# Tuning a minibinder against RraB, mutation by mutation

The target is the ribonuclease E inhibitor RraB from *Campylobacter curvus*.

Target sequence: MQNFKVLRNLADNGDNASLPRDVDHFIDFDSEKDMENFGQKIEQIGYKILSKQSPREDLKKFSINIMRNQNLENIDEDTWELINLAKDFNGVYDGWGCPIAK

Starting binder: SLEEIKKLIEEKVKEGEPVRIKLGSEKEIDEVLEIVKEVKEKNKDKEFDIFIIVLNRLIHIYIEVK

Co-folded model of the target and the binder:
């Protein structure tokens, strides 16, 4: 994970990693059922589901976008937890995104 | 190039359209954000929402203009 380097460069531009913000996470699944089961579990632990997408013409993946208001200080731990949880439902964690300094 | 990135951002801001900049590495974050600051100074009547997206070691800066 290159998260530490990203956080360092954001801080150099005035971003405060301790400031809570809406952080999106992206997870892909081969199976709609697994995506739905993941979604039910992820809501139980405090994430909001923002969107779900069915496979496109050349992409055979179901995708879910989840969000939680959180700081970035523990983003490595958060992403690791989501990687492991996605694996439990046969999914693949793709990454994260969030708003930054304006 | 940075000149091409600046021109693209200026064009999309003028059009009121979002723009997504793929970075070669985390080192380019500072350079691109400095460009965004310059464009914001020329467009003070507009509100900018700036996002970072980190996908499989790929970094994007996503800019929305309101």
């Amino acid at each position: 994970m290159q998260n530490f380097k990203v956080l360092r460069n954001l801080a150099d531009n005035g971003d405060n990693a301790s400031l809570p913000r809406d952080v999106d996470h992206f997870i892909d699944f081969d199976s709609e059922k697994d995506m739905e089961n993941f979604g039910q579990k992820i809501e139980q632990i405090g994430y909001k589901i923002l969107s779900k997408q069915s496979p496109r013409e050349d992409l055979k993946k179901f995708s879910i976008n989840i969000m939680r208001n959180q700081n970035l200080e523990n983003i490595d731990e958060d992403t690791w937890e989501l990687i492991n949880l996605a694996k439990d439902f046969n999914g693949v964690y793709d990454g994260w995104g969030c708003p930054i300094a304006k | 190039s940075l000149e091409e990135i600046k021109k693209l951002i200026e064009e999309k801001v003028k059009e009121g359209e979002p723009v997504r900049i793929k970075l070669g590495s985390e080192k380019e974050i500072d350079e691109v954000l400095e460009i965004v600051k310059e464009v914001k100074e020329k467009n003070k009547d507009k509100e900018f929402d700036i996002f970072i997206i980190v996908l499989n070691r790929l970094i994007h800066i996503y800019i929305e203009v309101k």

Every structure and effect described here is computed rather than measured, and reflects how a structure prediction model rates the interface.

## 1. E31Q

E31Q is predicted to be neutral. At this position on the binder's second helix, neither glutamate nor glutamine makes steady contact with the target, which probably explains why the charge matters little. The starting design remains the parent.

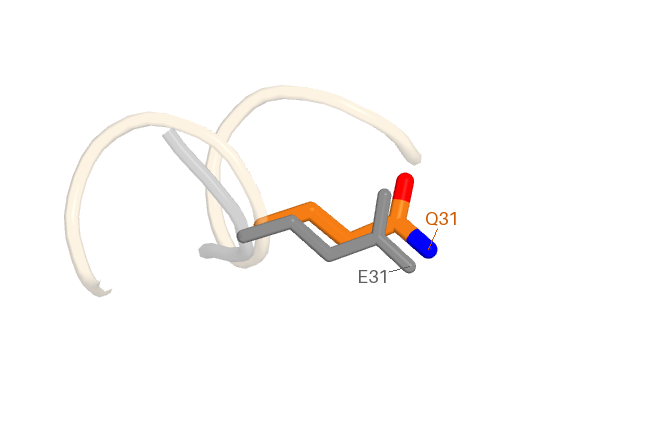
E31Q, with the old side chain gray and the new one orange; target residues, blue in other close-ups, are too distant to appear. Dashes in these pictures mark polar contacts in a single prediction; a bond that most other predictions lack is treated as absent in the text.

## 2. E26F+D49K

With E26F+D49K, predicted affinity is much lower. In the parent, Glu26 on the second helix rests against target Lys5, and Asp49 on the second strand forms a salt bridge with target Lys102. The mutant cannot be placed reliably. Turning that salt bridge into a pair of like charges could hurt, but the two mutations are not separated here.

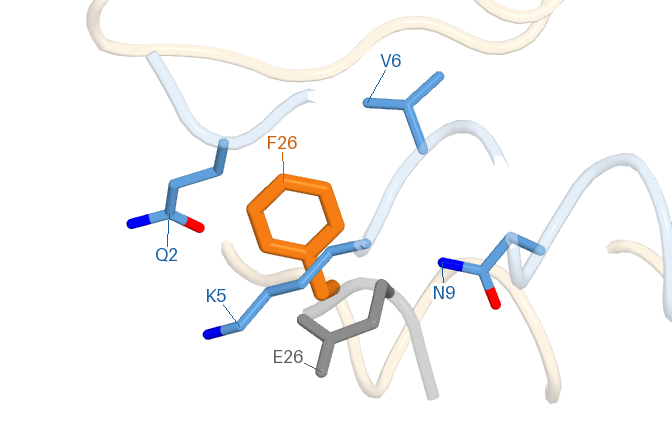
E26F beside target Gln2, Lys5, Val6 and Asn9.

## 3. I59T

I59T is expected to hurt. Ile59, on the binder's third strand, touches target Val6, and with threonine the binding arrangement becomes uncertain. A smaller, more polar side chain may cover that hydrophobic spot less well.

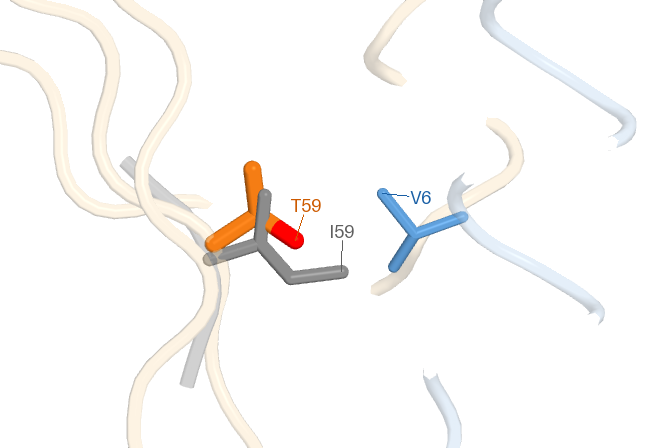
I59T overlaid on the parent's pose, with target Val6.

## 4. L55N

L55N makes the modelled interaction weaker. Leu55, on the binder's second strand, lies against target Phe26, Asp94 and Gly95. The mutant has no dependable placement, but short, polar asparagine is plausibly a poorer partner for the aromatic ring.

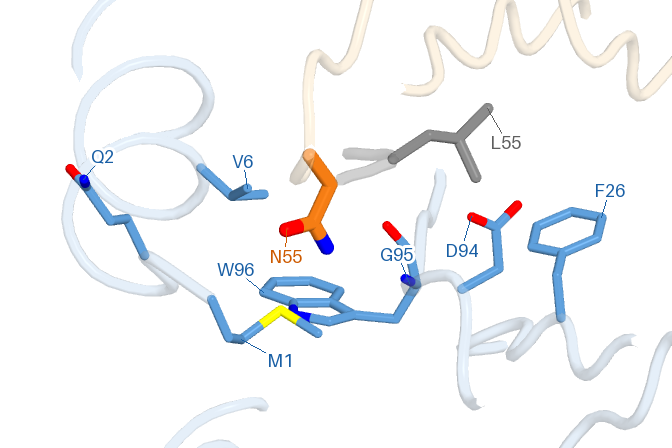
L55N among target residues including Phe26, Asp94 and Gly95.

## 5. V54Y

V54Y is predicted to be deleterious. Binder Val54 nestles against target Val6 and Trp96 while hydrogen bonding to the latter, backbone to backbone. Tyrosine may be too bulky for this strand position, though the modelled complex is too uncertain to show it.

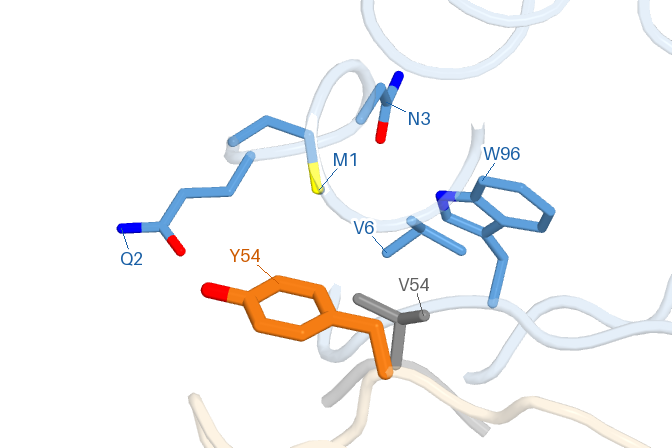
V54Y near target Asn3, Val6 and Trp96.

## 6. I29S

After I29S, predicted affinity is far lower. Ile29 reaches from the binder's second helix to target Val6 and Asn9, and the serine version finds no convincing docking position. Losing most of this hydrophobic side chain likely removes important packing against the target helix.

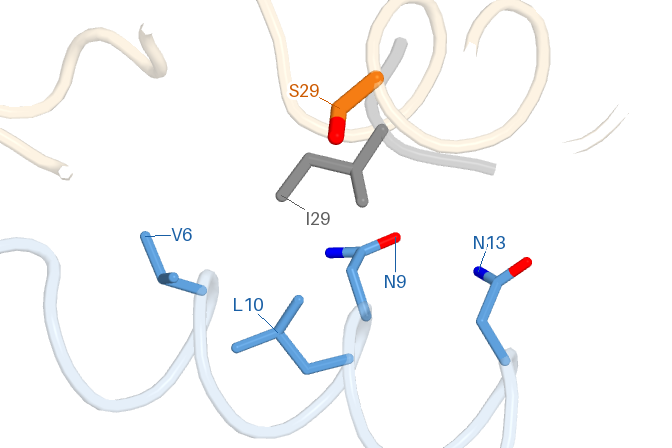
I29S overlaid on the parent's pose, with target Val6, Asn9, Leu10 and Asn13.

## 7. R57G

With R57G, the modelled interaction gets much stronger. Arg57, in the loop after the binder's second strand, leans on target Gln2, whereas glycine only grazes target Met1. These contacts do not explain the gain. Glycine may allow a more comfortable turn, or the arginine may have been awkward beside the target's N-terminus. This design becomes the parent.

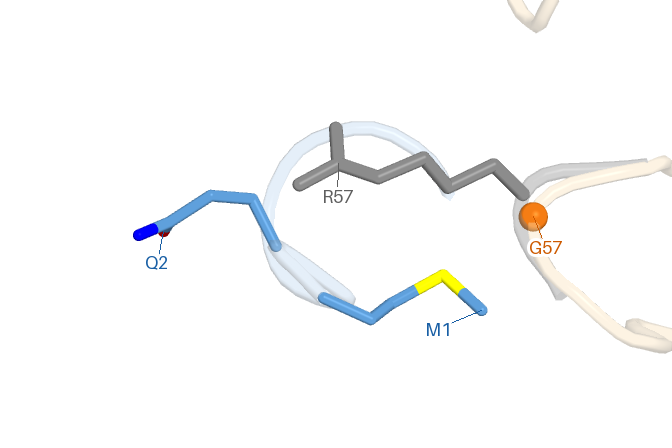
R57G next to target Met1 and Gln2.

## 8. E26Q+L33N

E26Q+L33N is expected to hurt badly. On the parent's second helix, Glu26 meets target Lys5, and Leu33 sits against target Asn13 and Ile100. The mutant's position on the target is unresolved. Putting a polar amide beside Ile100 is a reasonable suspect, although E26Q may contribute.

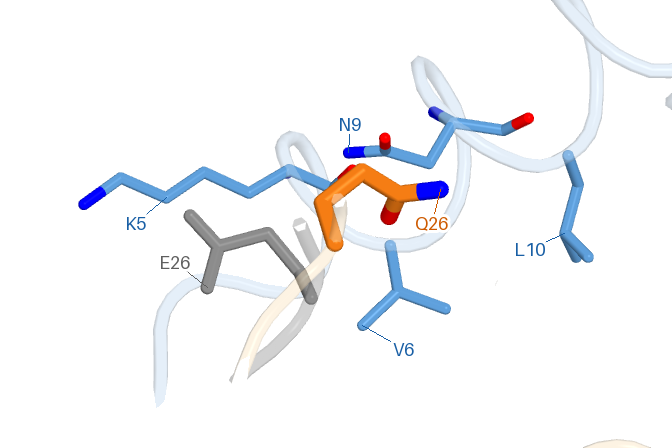
E26Q overlaid on the parent's pose, with target Lys5, Val6, Asn9 and Leu10.

## 9. E34K+L55K+N56S

E34K+L55K+N56S is predicted to be beneficial. Binder Lys55 keeps leucine's packing against target Phe26 and Asp94 and adds a salt bridge to Asp94. Lysine seems well suited here, with a hydrocarbon stem for the ring and a charged tip for the acid.

In the binder loop, Ser56 retains the backbone hydrogen bond to Asp94 and adds further hydrogen bonding to it. On the helix, Lys34 just brushes target Asn13, where Glu34 had no steady contact. Binder Val54 and Ile59 lose touch with target Val6. The new bonds to Asp94 are a likely source of the gain, but no single mutation can be credited. All three carry forward.

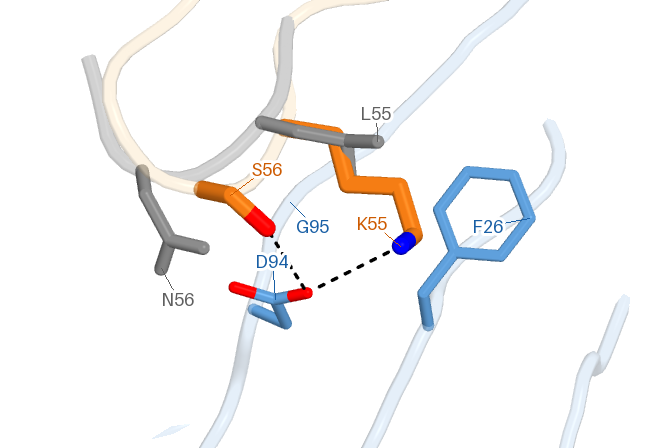
L55K and N56S with target Phe26, Asp94 and Gly95.

## 10. I29F

I29F leaves the modelled interaction much weaker. Binder Phe29 keeps isoleucine's contacts with target Val6 and Asn9 and also reaches Leu10, while binder Glu26 gains a salt bridge to target Arg8. The added contacts do not account for the result. Perhaps the larger ring changes how the two helices sit together.

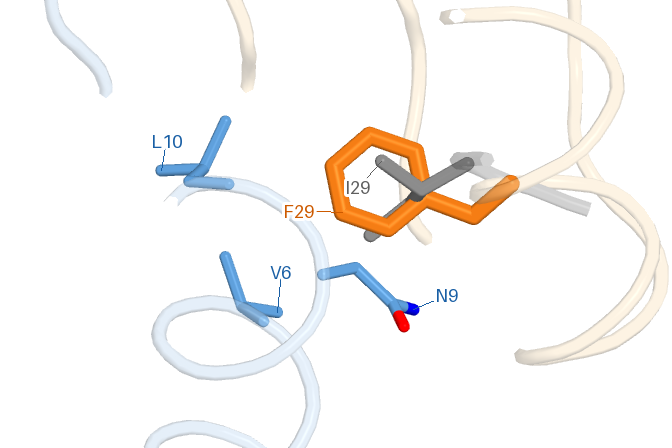
I29F against target Val6, Asn9 and Leu10.

## 11. L33W

L33W is predicted to be strongly deleterious. Like leucine, tryptophan touches target Asn13 and Ile100, but the surrounding contacts shift. Binder Ile29 loses target Val6, binder Ile52 loses target Ile100, and binder Asp30 no longer hydrogen bonds to Asn13. The bulky indole seems to displace its neighbours, and new contacts, including binder Ile53 with target Phe26 and Gly97, do not compensate.

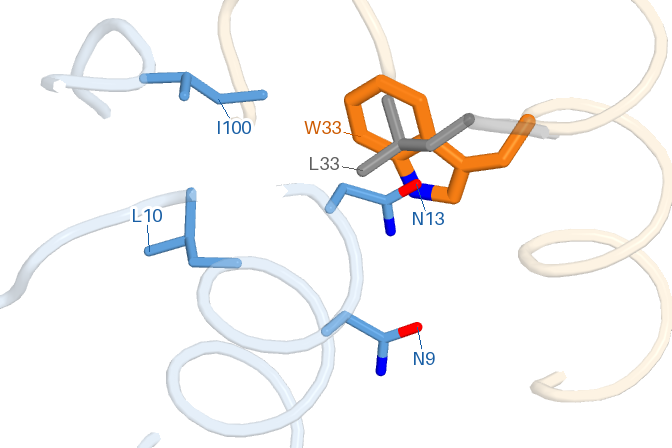
L33W with target Asn9, Leu10, Asn13 and Ile100.

## 12. D30A+L33Y

D30A+L33Y leaves predicted affinity about the same. Binder Ala30 gives up aspartate's hydrogen bond to target Asn13. Binder Tyr33 preserves the packing against target Asn13 and Ile100 and reaches Ala101, hydrogen bonding to its backbone. Gains and losses may cancel. An aromatic ring can apparently fit at position 33, at least alongside Ala30, but the parent stays unchanged.

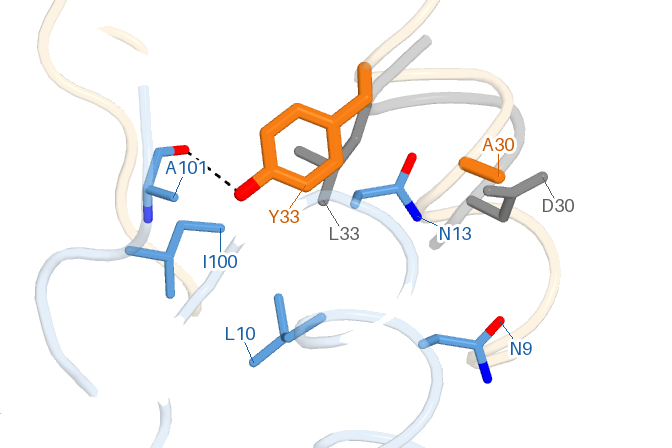
D30A and L33Y near target Asn13, Ile100 and Ala101.

## 13. I29T

With I29T, predicted affinity is much lower. Binder Thr29 loses target Val6 and only skims Asn9. Elsewhere, binder Asp30 loses its hydrogen bond to target Asn13, and binder Lys40 comes close to the like-charged target Lys102. Threonine is branched like isoleucine, so branching alone seems insufficient. Together with serine and phenylalanine, it suggests a need for a medium-sized hydrophobic side chain.

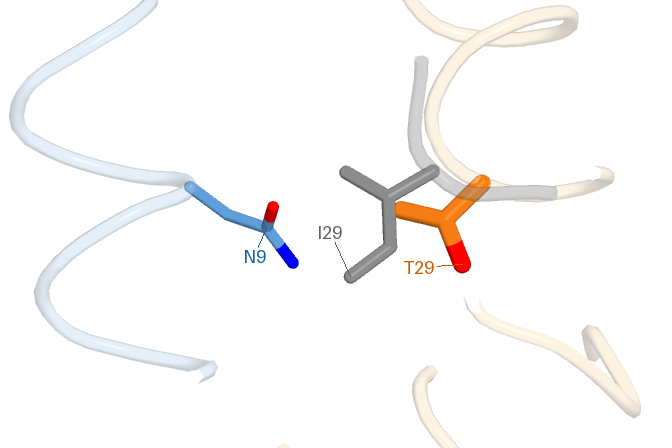
I29T and target Asn9, with the parent overlaid on the new pose.

## 14. L33T+I50K+K55Y

L33T+I50K+K55Y is expected to hurt greatly. In the parent, Leu33 and the strand residue Ile50 both press against target Ile100, and Lys55 pairs with target Asp94. No trustworthy complex emerges for the mutant. It brings polarity and charge to a hydrophobic patch and removes a salt bridge partner, and any of these could matter.

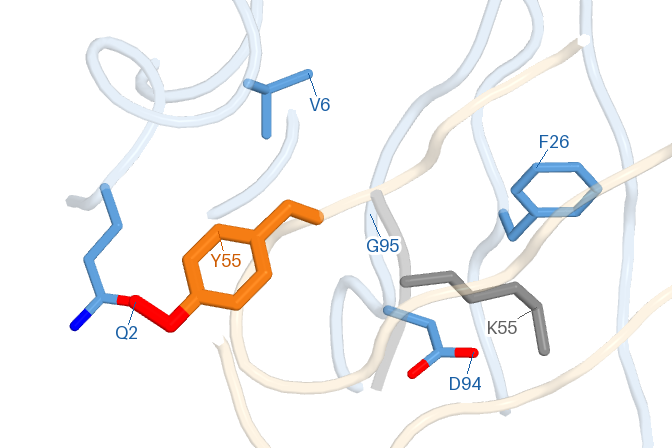
K55Y near target Phe26, Asp94 and Gly95.

## 15. K34E+V54A+S56N

K34E+V54A+S56N makes the modelled interaction far weaker. Binder Ala54 keeps its backbone hydrogen bond to target Trp96 but loses valine's packing there. The other mutations restore starting residues: Asn56 gives up the extra hydrogen bonding to target Asp94, and Glu34 loses a faint contact with target Asn13. Their shares are unknown, but the result fits the idea that strand pairing needs side-chain support.

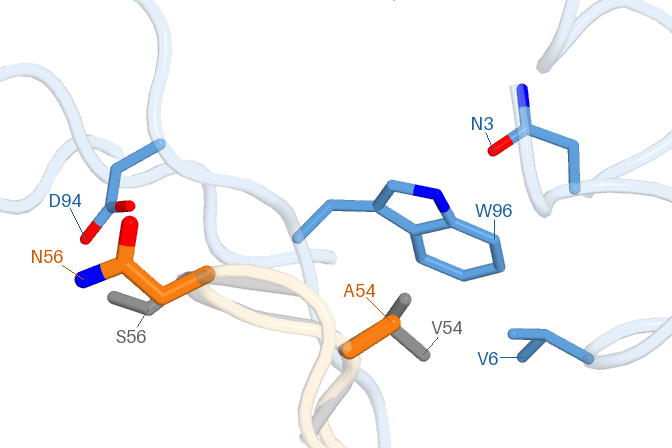
V54A and S56N with target Asn3, Val6, Asp94 and Trp96.

## 16. K37W+K40Q

For K37W+K40Q, predicted affinity is lower. On the parent's second helix, Lys37 and Lys40 lightly touch target Asn13 and Lys102, respectively. Trp37 lies against both target residues, while Gln40 makes no lasting contact. Binder Val54 regains target Val6, but binder Ile52 loses target Ile100. The new peripheral packing may come at the expense of a more central contact.

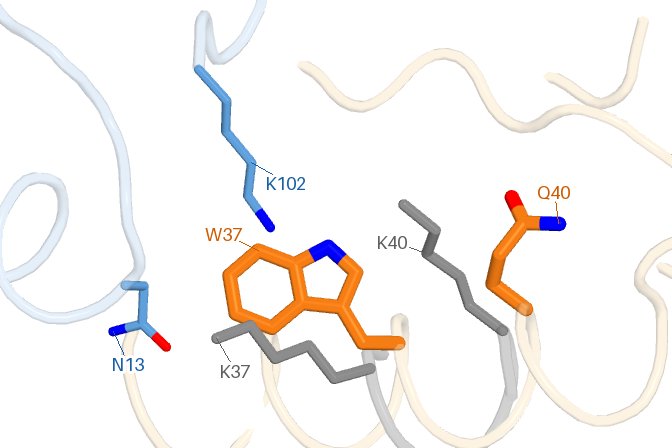
K37W and K40Q with target Asn13 and Lys102.

## 17. E26F+D30L

E26F+D30L is expected to help. Where Glu26 rested only on target Lys5, binder Phe26 spreads across Gln2, Lys5 and Val6, and its backbone hydrogen bonds to target Asn9. Binder Leu30 trades a hydrogen bond to target Asn13 for packing against Asp12 and Asn13, and binder Val54 again touches target Val6.

Broader coverage of the target helix may explain the gain, as may removing a negative charge near Asp12. Both mutations are kept. E26F also appears in design 2, which casts suspicion on D49K there, although the backgrounds differ.

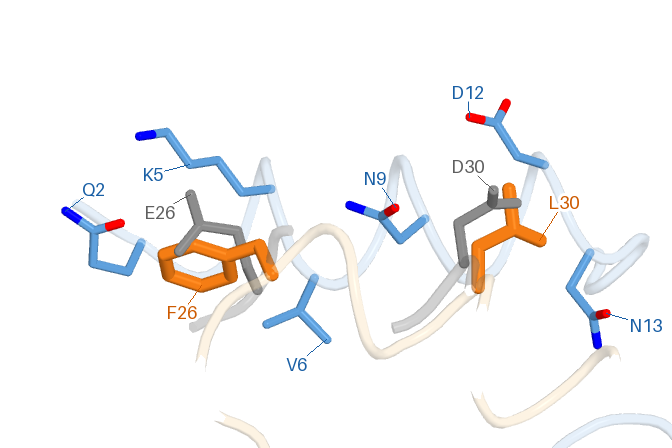
E26F and D30L along target Gln2, Lys5, Val6, Asn9, Asp12 and Asn13.

## The final design

Design 17 is the best overall, with predicted affinity far higher than at the start. It carries E26F+D30L+E34K+L55K+N56S+R57G.

Final binder: SLEEIKKLIEEKVKEGEPVRIKLGSFKEILEVLKIVKEVKEKNKDKEFDIFIIVKSGLIHIYIEVK

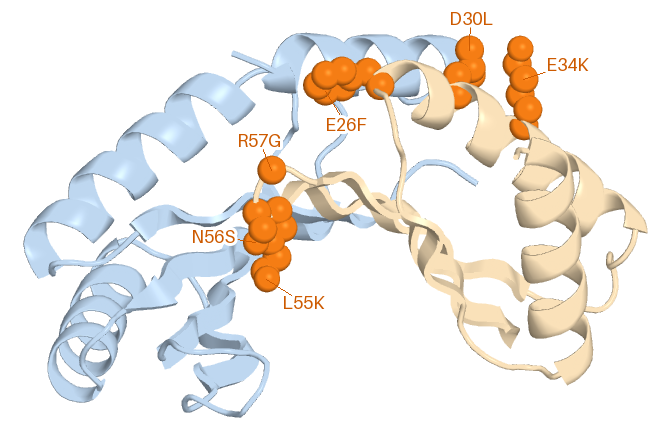
The final complex, with the target pale blue, the binder pale orange and side chains that differ from the start as orange spheres.

## What RraB wants from a binder

The predictions favor a strand that pairs with the target's backbone, joining binder Ile50, Ile52 and Val54 to target Ile100, Cys98 and Trp96. Branched hydrophobic side chains add packing along this seam, and binder Phe51 covers target Cys98 and Pro99. At the strand's end, the favored combination is Lys55 and Ser56, both engaging target Asp94, followed by Gly57, which gives the largest predicted gain from one step.

They also favor a hydrophobic helix face laid along the target's N-terminal helix. Binder Ile29 is strongly preferred to every replacement tried, and Phe26 and Leu30 are beneficial as a pair. Binder Leu33 covers target Ile100, with tyrosine tolerated in its place alongside Ala30.

On the binder, the predictions argue against small polar residues at 29, 55 and 59, and against oversized ones such as Phe29, Trp33 and Tyr54. Lysine at 49 or 50 is also suspect, though each is tested only with other mutations. Extra contacts alone are a poor guide, since several designs gain them while the modelled interaction gets weaker.